# Replacing residues in a minibinder against a DUF6314 protein

The target is a DUF6314 domain-containing protein from Rhodobacterales, possibly just one domain of it, and the binder is a 63-residue miniprotein.

Target sequence: MRVLSDFTGRWALSRRIVPVTGAEARFEGVAEWTLGGAYEERGVLSVQGQPPMQAERRYRWDADLSVYFEDGRFFHKVPPLGGETGHWCDPDQYDVVYDFGTWPRWQVSWQVLGPRKNYEMISDYSRE

Starting binder: MTLEEFVDILLIMAPENPKAIAGAKFSPSNSTLTLLPSDKDPERVREKAREFLRKNYGDTLDQ

Backbone model:
């Protein structure tokens, strides 16, 4: 069972973004959770056939493992034991699987389906 | 790849919905796209991404 303090600190992050159609992308960088649950990832986004770019993004996590956008709106909840979770964001469905079975190496996968979206995104976290 | 495919990839990194987007920043070379959680119009967010990508990647995009 994961708690917020299990995530605190810095993690190596490797991500693969796989649309059903179109170019694939990869992200390689570092994710960090502060003690207060502020999340930031920063690294290099490499889109197939294009020059790379720096990319960063931020969320907030709370003690219940609920994840929020920076403006406080709810995004999704991370199941403390891992497994499936979902987020309906009309018109899109986000199906998310958290795998903590190899902790401290862990993975989250997203399958997203909507009128303009059809992709899988796999993020692998490990301690630096 | 097309412009719209590239936009879709950026918005995967900054998940969009009708009412929210994750804060994200993308910085090739000397240019930066900042997407803010307060930007609540999905089509306007996509157009910001299009303009950014045309400016910085226009030479390498498909038709």
């Amino acid at each position: 069972m994961r708690v917020l303090s299990d995530f605190t600190g810095r993690w190596a992050l490797s991500r693969r973004i796989v649309p059903v159609t179109g170019a694939e992308a990869r992200f390689e960088g570092v994710a960090e959770w502060t003690l207060g649950g502020a999340y930031e990832e920063r690294g290099v986004l490499s889109v197939q056939g294009q020059p790379p770019m720096q990319a960063e993004r931020r969320y907030r996590w709370d003690a219940d493992l609920s994840v929020y956008f920076e403006d406080g709106r709810f995004f999704h909840k991370v199941p403390p034991l891992g497994g499936e979770t979902g987020h309906w964001c009309d018109p899109d469905q986000y199906d998310v699987v958290y795998d903590f079975g190899t902790w401290p190496r862990w993975q989250v996968s997203w399958q997203v389906l909507g009128p303009r979206k059809n992709y899988e995104m796999i993020s692998d976290y490990s301690r630096e | 790849m097309t412009l719209e495919e590239f936009v879709d990839i950026l918005l995967i990194m900054a998940p969009e919905n009708p009412k929210a987007i994750a804060g994200a920043k993308f910085s090739p070379s000397n240019s930066t796209l900042t997407l803010l959680p307060s930007d609540k119009d999905p089509e306007r967010v996509r157009e910001k991404a299009r303009e950014f990508l045309r400016k910085n990647y226009g030479d390498t995009l498909d038709q």

The site lies mostly on the target's strands. The binder's first helix covers a hydrophobic patch formed by target Ile17, Phe27, Leu45, Val47 and Met53. The following loop runs past target Tyr59, Phe69, Cys89 and Lys117, and binder residues 23 to 27 then pair, backbone to backbone, with target Gln54, Glu56 and Arg58. The second helix reaches target Gln50 and Pro51.

Nothing here is measured: the structures are predictions, and every binding outcome is inferred from them. Each step is compared with the parent sequence, the best design up to that point.

## Step 1: Serine 27 to arginine

Changing serine 27 to arginine is predicted to be neutral, so the parent sequence stays. In the binder's strand, Ser27 makes a backbone hydrogen bond with target Gln54. Arginine only grazes that residue, and binder Pro28 leaves target Met53, suggesting that this end of the pairing tolerates some loosening.

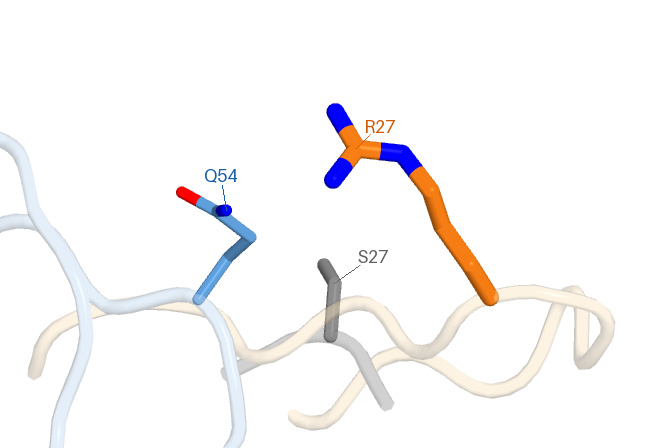
Serine 27 (gray) to arginine (orange) beside target Gln54 (blue), with the old binder laid onto the new pose. Only one of the repeated predictions is pictured each time, with dashes for its possible hydrogen bonds; the description keeps to bonds found in a majority of the models.

## Step 2: Proline 18 to lysine

Proline 18 to lysine is expected to leave affinity about the same and is not kept. This loop position trades packing against target Asp90 for a backbone hydrogen bond to target Arg73, apparently an even exchange.

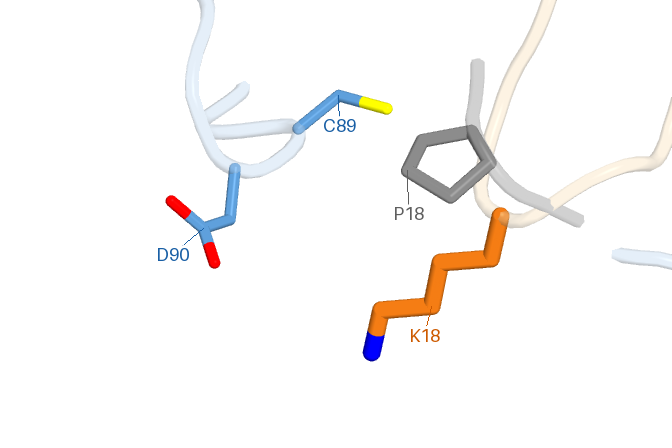
Proline 18 to lysine, with target Cys89 and Asp90.

## Step 3: Proline 18 to lysine, tyrosine 57 to leucine

With proline 18 to lysine and tyrosine 57 to leucine, the design is predicted to bind far worse and is dropped. In the parent sequence, Tyr57 of the second helix rests on target Gln50, Pro51 and Met53 and hydrogen-bonds to the Pro51 backbone. The variant cannot be placed reliably, so its contacts are unknown. Since Lys18 alone is neutral, losing the aromatic ring is the likelier cause.

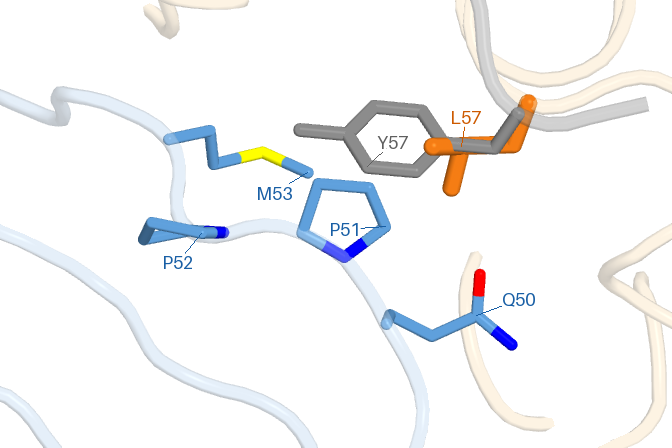
Tyrosine 57 to leucine, with target Gln50, Pro51, Pro52 and Met53.

## Step 4: Proline 15 to valine, asparagine 17 to threonine

Together, proline 15 to valine and asparagine 17 to threonine are predicted to improve binding, and both enter the parent sequence. Pro15 only skims a largely aromatic part of the target, whereas Val15 settles against target Phe75 and Trp110. Binder residue 17 shifts from target Cys89 to Tyr94, and binder Glu16 gains a salt bridge with target Lys117.

Better seating of the loop plausibly outweighs a lost backbone bond between binder Gly23 and target Arg58, though neither replacement can be credited alone.

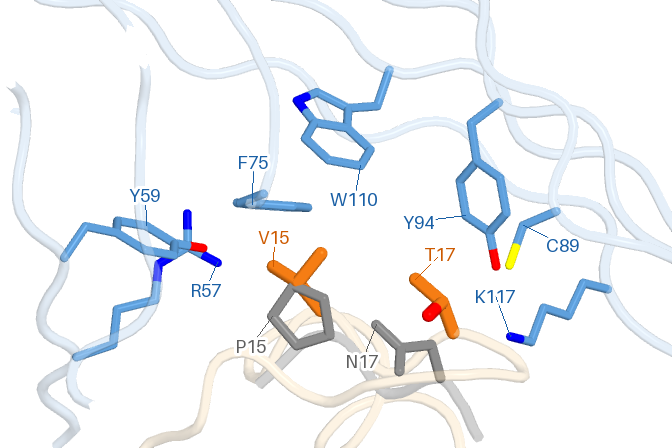
Proline 15 to valine and asparagine 17 to threonine, with target residues including Phe75, Cys89, Tyr94 and Trp110.

## Step 5: Alanine 24 to arginine, serine 27 to leucine

Alanine 24 to arginine plus serine 27 to leucine is expected to reduce affinity sharply, and neither is retained. Ala24 has little contact with the target, but Arg24 presses against the similarly charged target Arg57, which loses its hydrogen bond to the backbone of binder Met13. Leu27 preserves the pairing with target Gln54 and adds packing. Crowding and repulsion at position 24 are a reasonable guess, although that replacement is not isolated.

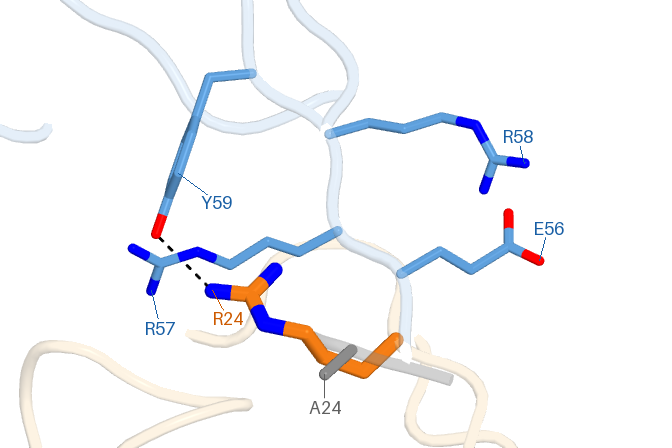
Alanine 24 to arginine, with target Glu56, Arg57, Arg58 and Tyr59.

## Step 6: Proline 37 to lysine, tyrosine 57 to valine

Combining proline 37 to lysine with tyrosine 57 to valine is predicted to impair binding, so the parent sequence stands. In its loop, Lys37 forms a salt bridge with target Asp71 but sits near positive target Arg73, without proline's backbone bond to it. Val57 reaches only target Pro51, giving up Gln50, Met53 and the hydrogen bond. Either replacement could be responsible.

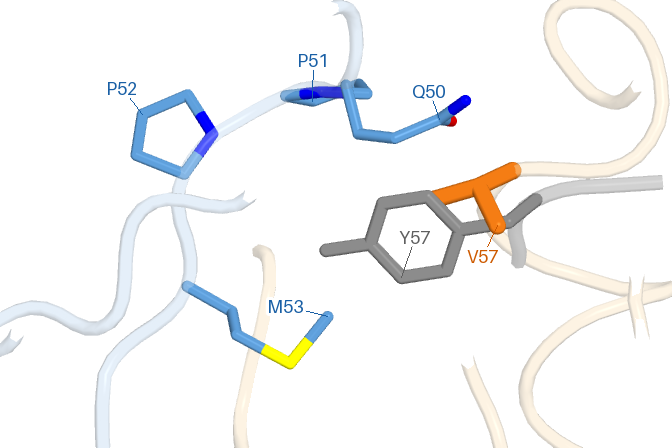
Tyrosine 57 to valine, with target Gln50, Pro51, Pro52 and Met53.

## Step 7: Isoleucine 12 to methionine

Isoleucine 12 to methionine is predicted to be deleterious and is set aside. From the first helix, both side chains contact target Ile17 and Tyr119, and methionine also reaches target Pro19. These contacts do not explain the decline, though ordering a more flexible side chain may carry a cost.

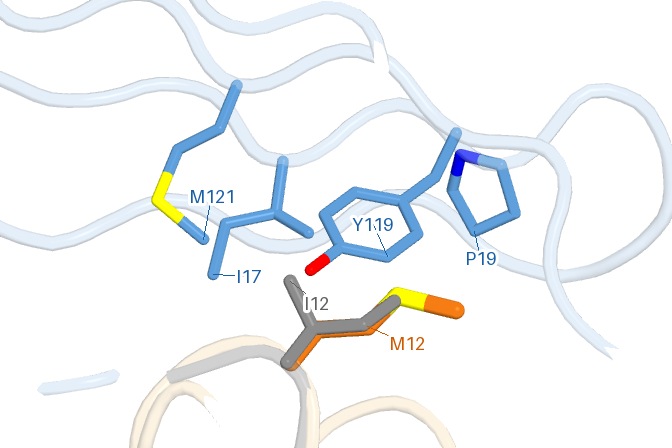
Isoleucine 12 to methionine, with target Ile17, Pro19, Tyr119 and Met121.

## Step 8: Methionine 1 to valine, alanine 24 to serine

The design carrying methionine 1 to valine and alanine 24 to serine is predicted to bind better and becomes the parent sequence. Val1 meets target Ala23, Val47 and Gln50 just as methionine does, and Ser24, like alanine, merely brushes the target strand. Elsewhere, binder Met13 gains target Leu45, and binder Val15 gains target Arg57 and Tyr59, while some other loop contacts lapse. A subtle resettling may be the benefit, but its source is unresolved.

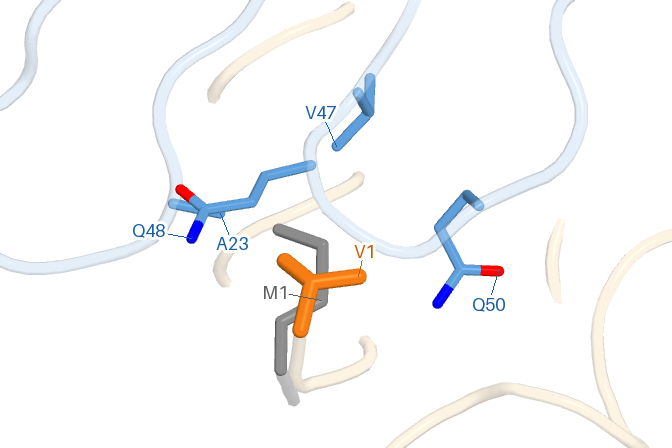
Methionine 1 to valine, with target Ala23, Val47, Gln48 and Gln50.

## Step 9: Arginine 46 to glutamate

Switching arginine 46 to glutamate is expected to reduce affinity, so arginine stays. On the second helix, the replacement turns a like-charge approach to target Arg116 into a salt bridge. However, binder Glu43 loses its own bridge to that arginine, so the new pair may simply displace a useful one.

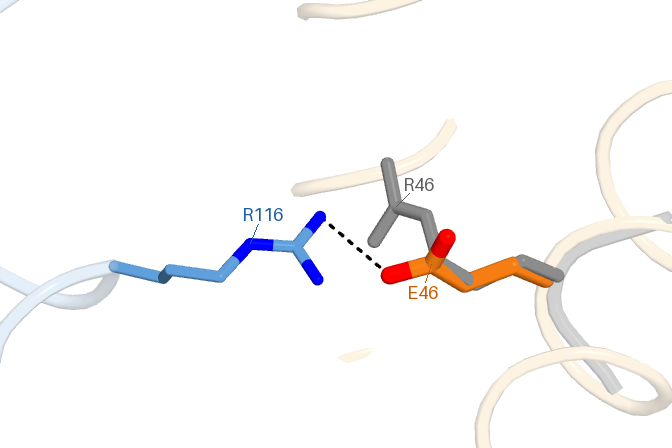
Arginine 46 to glutamate, with target Arg116.

## Step 10: Threonine 17 to tryptophan, alanine 20 to methionine

Threonine 17 to tryptophan with alanine 20 to methionine is predicted to impair binding, and the pair is discarded. Trp17 keeps threonine's partners, target Cys89 and Tyr94, and adds Phe69, Phe75 and His87. Met20 retains target Phe69 and adds Arg73. The extra contacts do not account for the result; perhaps the loop accommodates this much bulk only under strain.

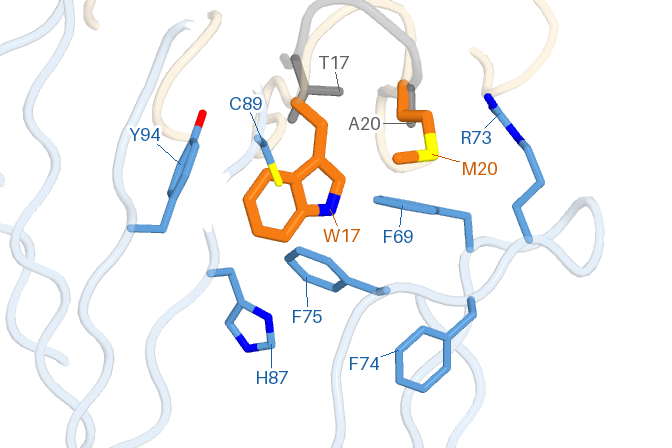
Threonine 17 to tryptophan and alanine 20 to methionine, with target residues including Phe69, Arg73, Phe75, His87 and Tyr94.

## Step 11: Tyrosine 57 to phenylalanine

Tyrosine 57 to phenylalanine is predicted to be neutral, leaving the parent sequence unchanged. Removing the hydroxyl eliminates the hydrogen bond to target Pro51, but the ring still lies against target Gln50, Pro51 and Met53. The ring's fit therefore seems to matter more than that bond.

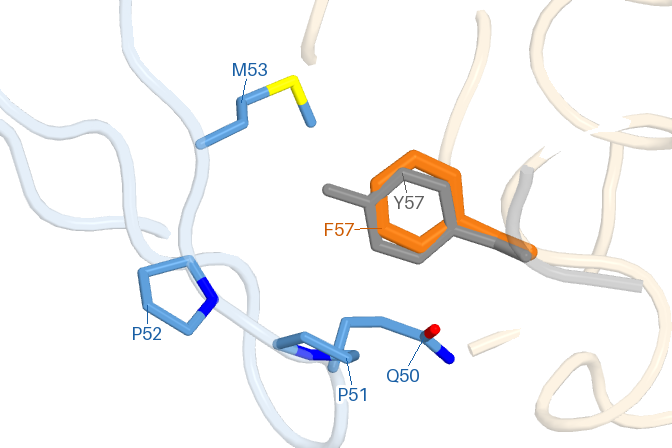
Tyrosine 57 to phenylalanine, with target Gln50, Pro51, Pro52 and Met53.

## Step 12: Valine 15 to arginine

Changing valine 15 to arginine is expected to enhance affinity, and it is carried forward. Arg15 keeps valine's packing with target Arg57, Tyr59, Phe75 and Trp110, exchanges Phe69 for Met121, and hydrogen-bonds to target Tyr119. Arginine's long chain and flat, positive tip suit aromatic surroundings. That fit and the new bond probably outweigh the nearby charge of target Arg57.

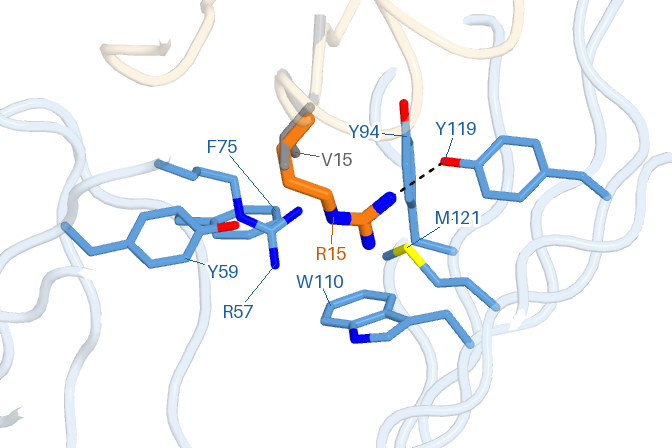
Valine 15 to arginine, with target residues including Arg57, Tyr59, Phe75, Trp110, Tyr119 and Met121.

## Step 13: Glutamate 16 to valine, serine 27 to lysine

Glutamate 16 to valine and serine 27 to lysine are together predicted to be strongly deleterious, and both are rejected. The binder shifts: residue 16 abandons its salt bridge and backbone bond with target Lys117 and lands on target Met53 and Ala55. Lys27 has no lasting partner in place of target Gln54, and binder Met13 leaves target Ile17 and Leu45. Losing both polar anchors may free the binder to slide.

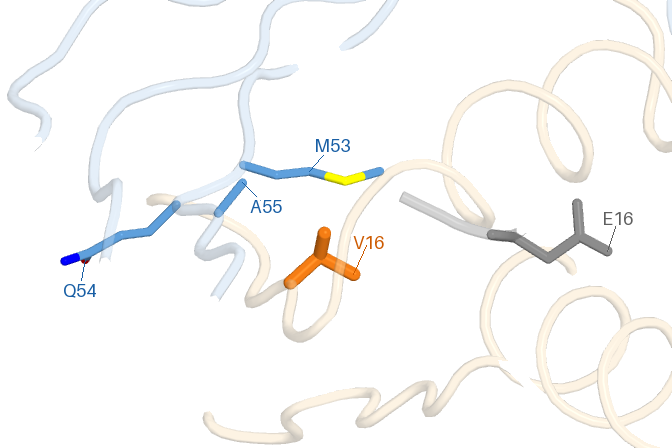
Glutamate 16 to valine, with target Met53, Gln54 and Ala55 and the old binder laid onto the new pose.

## Step 14: Glutamate 4 to tryptophan, glutamate 16 to tryptophan

With glutamate 4 to tryptophan and glutamate 16 to tryptophan, the design is predicted to bind worse and is not adopted. Position 4, in the first helix, makes no consistent target contact either way. Trp16 keeps the backbone bond to target Lys117 and leans against it, but cannot form the salt bridge. This again suggests that the charge helps, although an effect of Trp4 cannot be excluded.

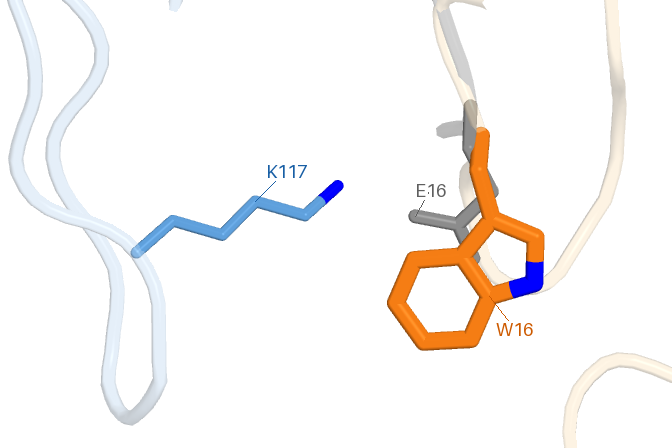
Glutamate 16 to tryptophan, with target Lys117.

## Step 15: Lysine 19 to arginine, alanine 22 to threonine

Pairing lysine 19 to arginine with alanine 22 to threonine is expected to reduce affinity, so neither is kept. Lys19 scarcely meets target Arg73; Arg19 gains a backbone bond to it but brings positive charge close. Thr22 retains target Tyr59 and Phe69, loses Arg57 and bonds to the Arg58 backbone. Meanwhile, binder Arg15 loses packing with target Arg57 and Met121, so the new bonds may come at the expense of the loop's fit.

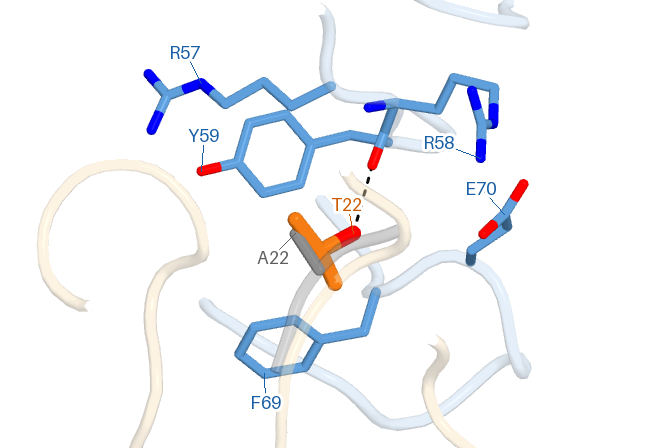
Alanine 22 to threonine, with target Arg57, Arg58, Tyr59, Phe69 and Glu70.

## Step 16: Tyrosine 57 to tryptophan

Tyrosine 57 to tryptophan is predicted to impair binding severely, and tyrosine remains. Tryptophan keeps the contacts with target Gln50, Pro51 and Met53, including the hydrogen bond, while binder Pro28 loses target Met53. That hardly explains so large a drop, since the same loss is tolerated in step 1. The larger ring may simply fit poorly.

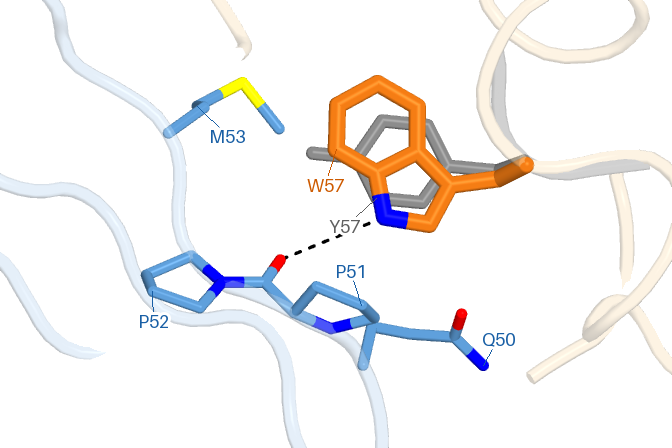
Tyrosine 57 to tryptophan, with target Gln50, Pro51, Pro52 and Met53.

## Step 17: Glycine 23 to glutamine

Glycine 23 to glutamine is predicted to make little difference to binding and is not taken up. The backbone bond with target Arg58, present again in the parent sequence, persists. The new side chain touches target Arg58 and Glu70 without evident benefit, suggesting that this loop position works mainly through its backbone.

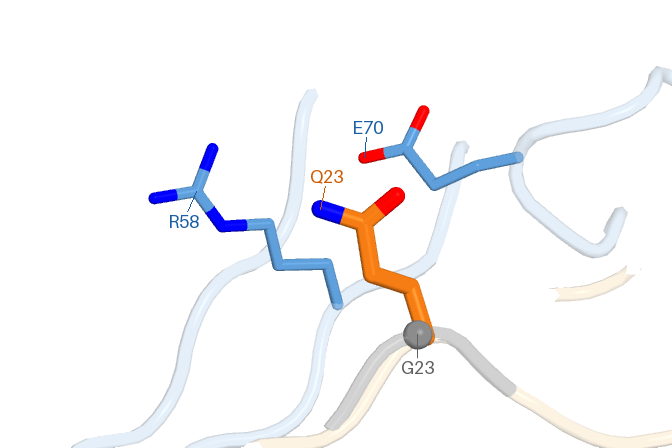
Glycine 23 to glutamine, with target Arg58 and Glu70.

## The resulting design

The best design comes from step 12 and is predicted to bind far better than the start, with a confidently modelled interface. Its net replacements are methionine 1 to valine, proline 15 to arginine, asparagine 17 to threonine and alanine 24 to serine.

Final binder: VTLEEFVDILLIMARETPKAIAGSKFSPSNSTLTLLPSDKDPERVREKAREFLRKNYGDTLDQ

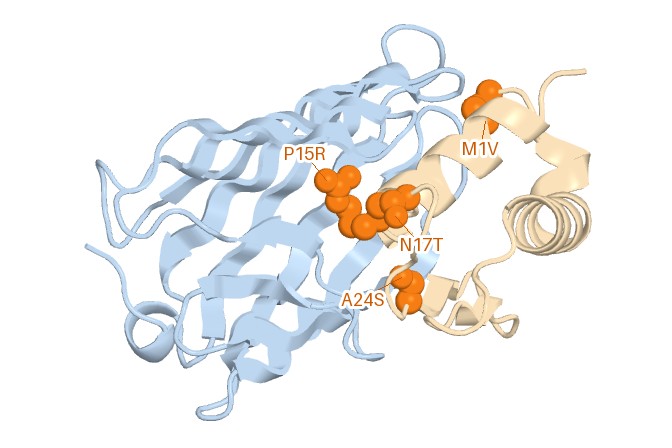
The final complex, with the target pale blue, the binder pale orange and the side chains that differ from the start as orange spheres.

## What this target wants from a binder

The predictions favor hydrophobic coverage of the patch around target Ile17, Leu45, Val47 and Met53. Binder Phe6, Ile9, Leu10, Met13 and Phe26 supply much of it, although their importance is inferred from contacts alone. Beside them, isoleucine is preferred to methionine at position 12, and binder residues 23, 25 and 27 pair with the target strand through their backbones.

In the binder's loop, the predictions most clearly favor Arg15, which combines packing among aromatic rings with a hydrogen bond to target Tyr119. Paired replacements give less direct support to an acidic residue at 16 facing target Lys117, and to compact side chains at 1, 17, 20, 22 and 24. Binder position 57 does best with a single aromatic ring, tyrosine or phenylalanine.

The predictions argue against aliphatic side chains or tryptophan at binder position 57, glutamate at 46 and, more tentatively, arginine at 24 or added bulk at 17 and 20. A new contact or salt bridge is not enough to improve predicted binding, so each should be weighed against the interactions it disturbs.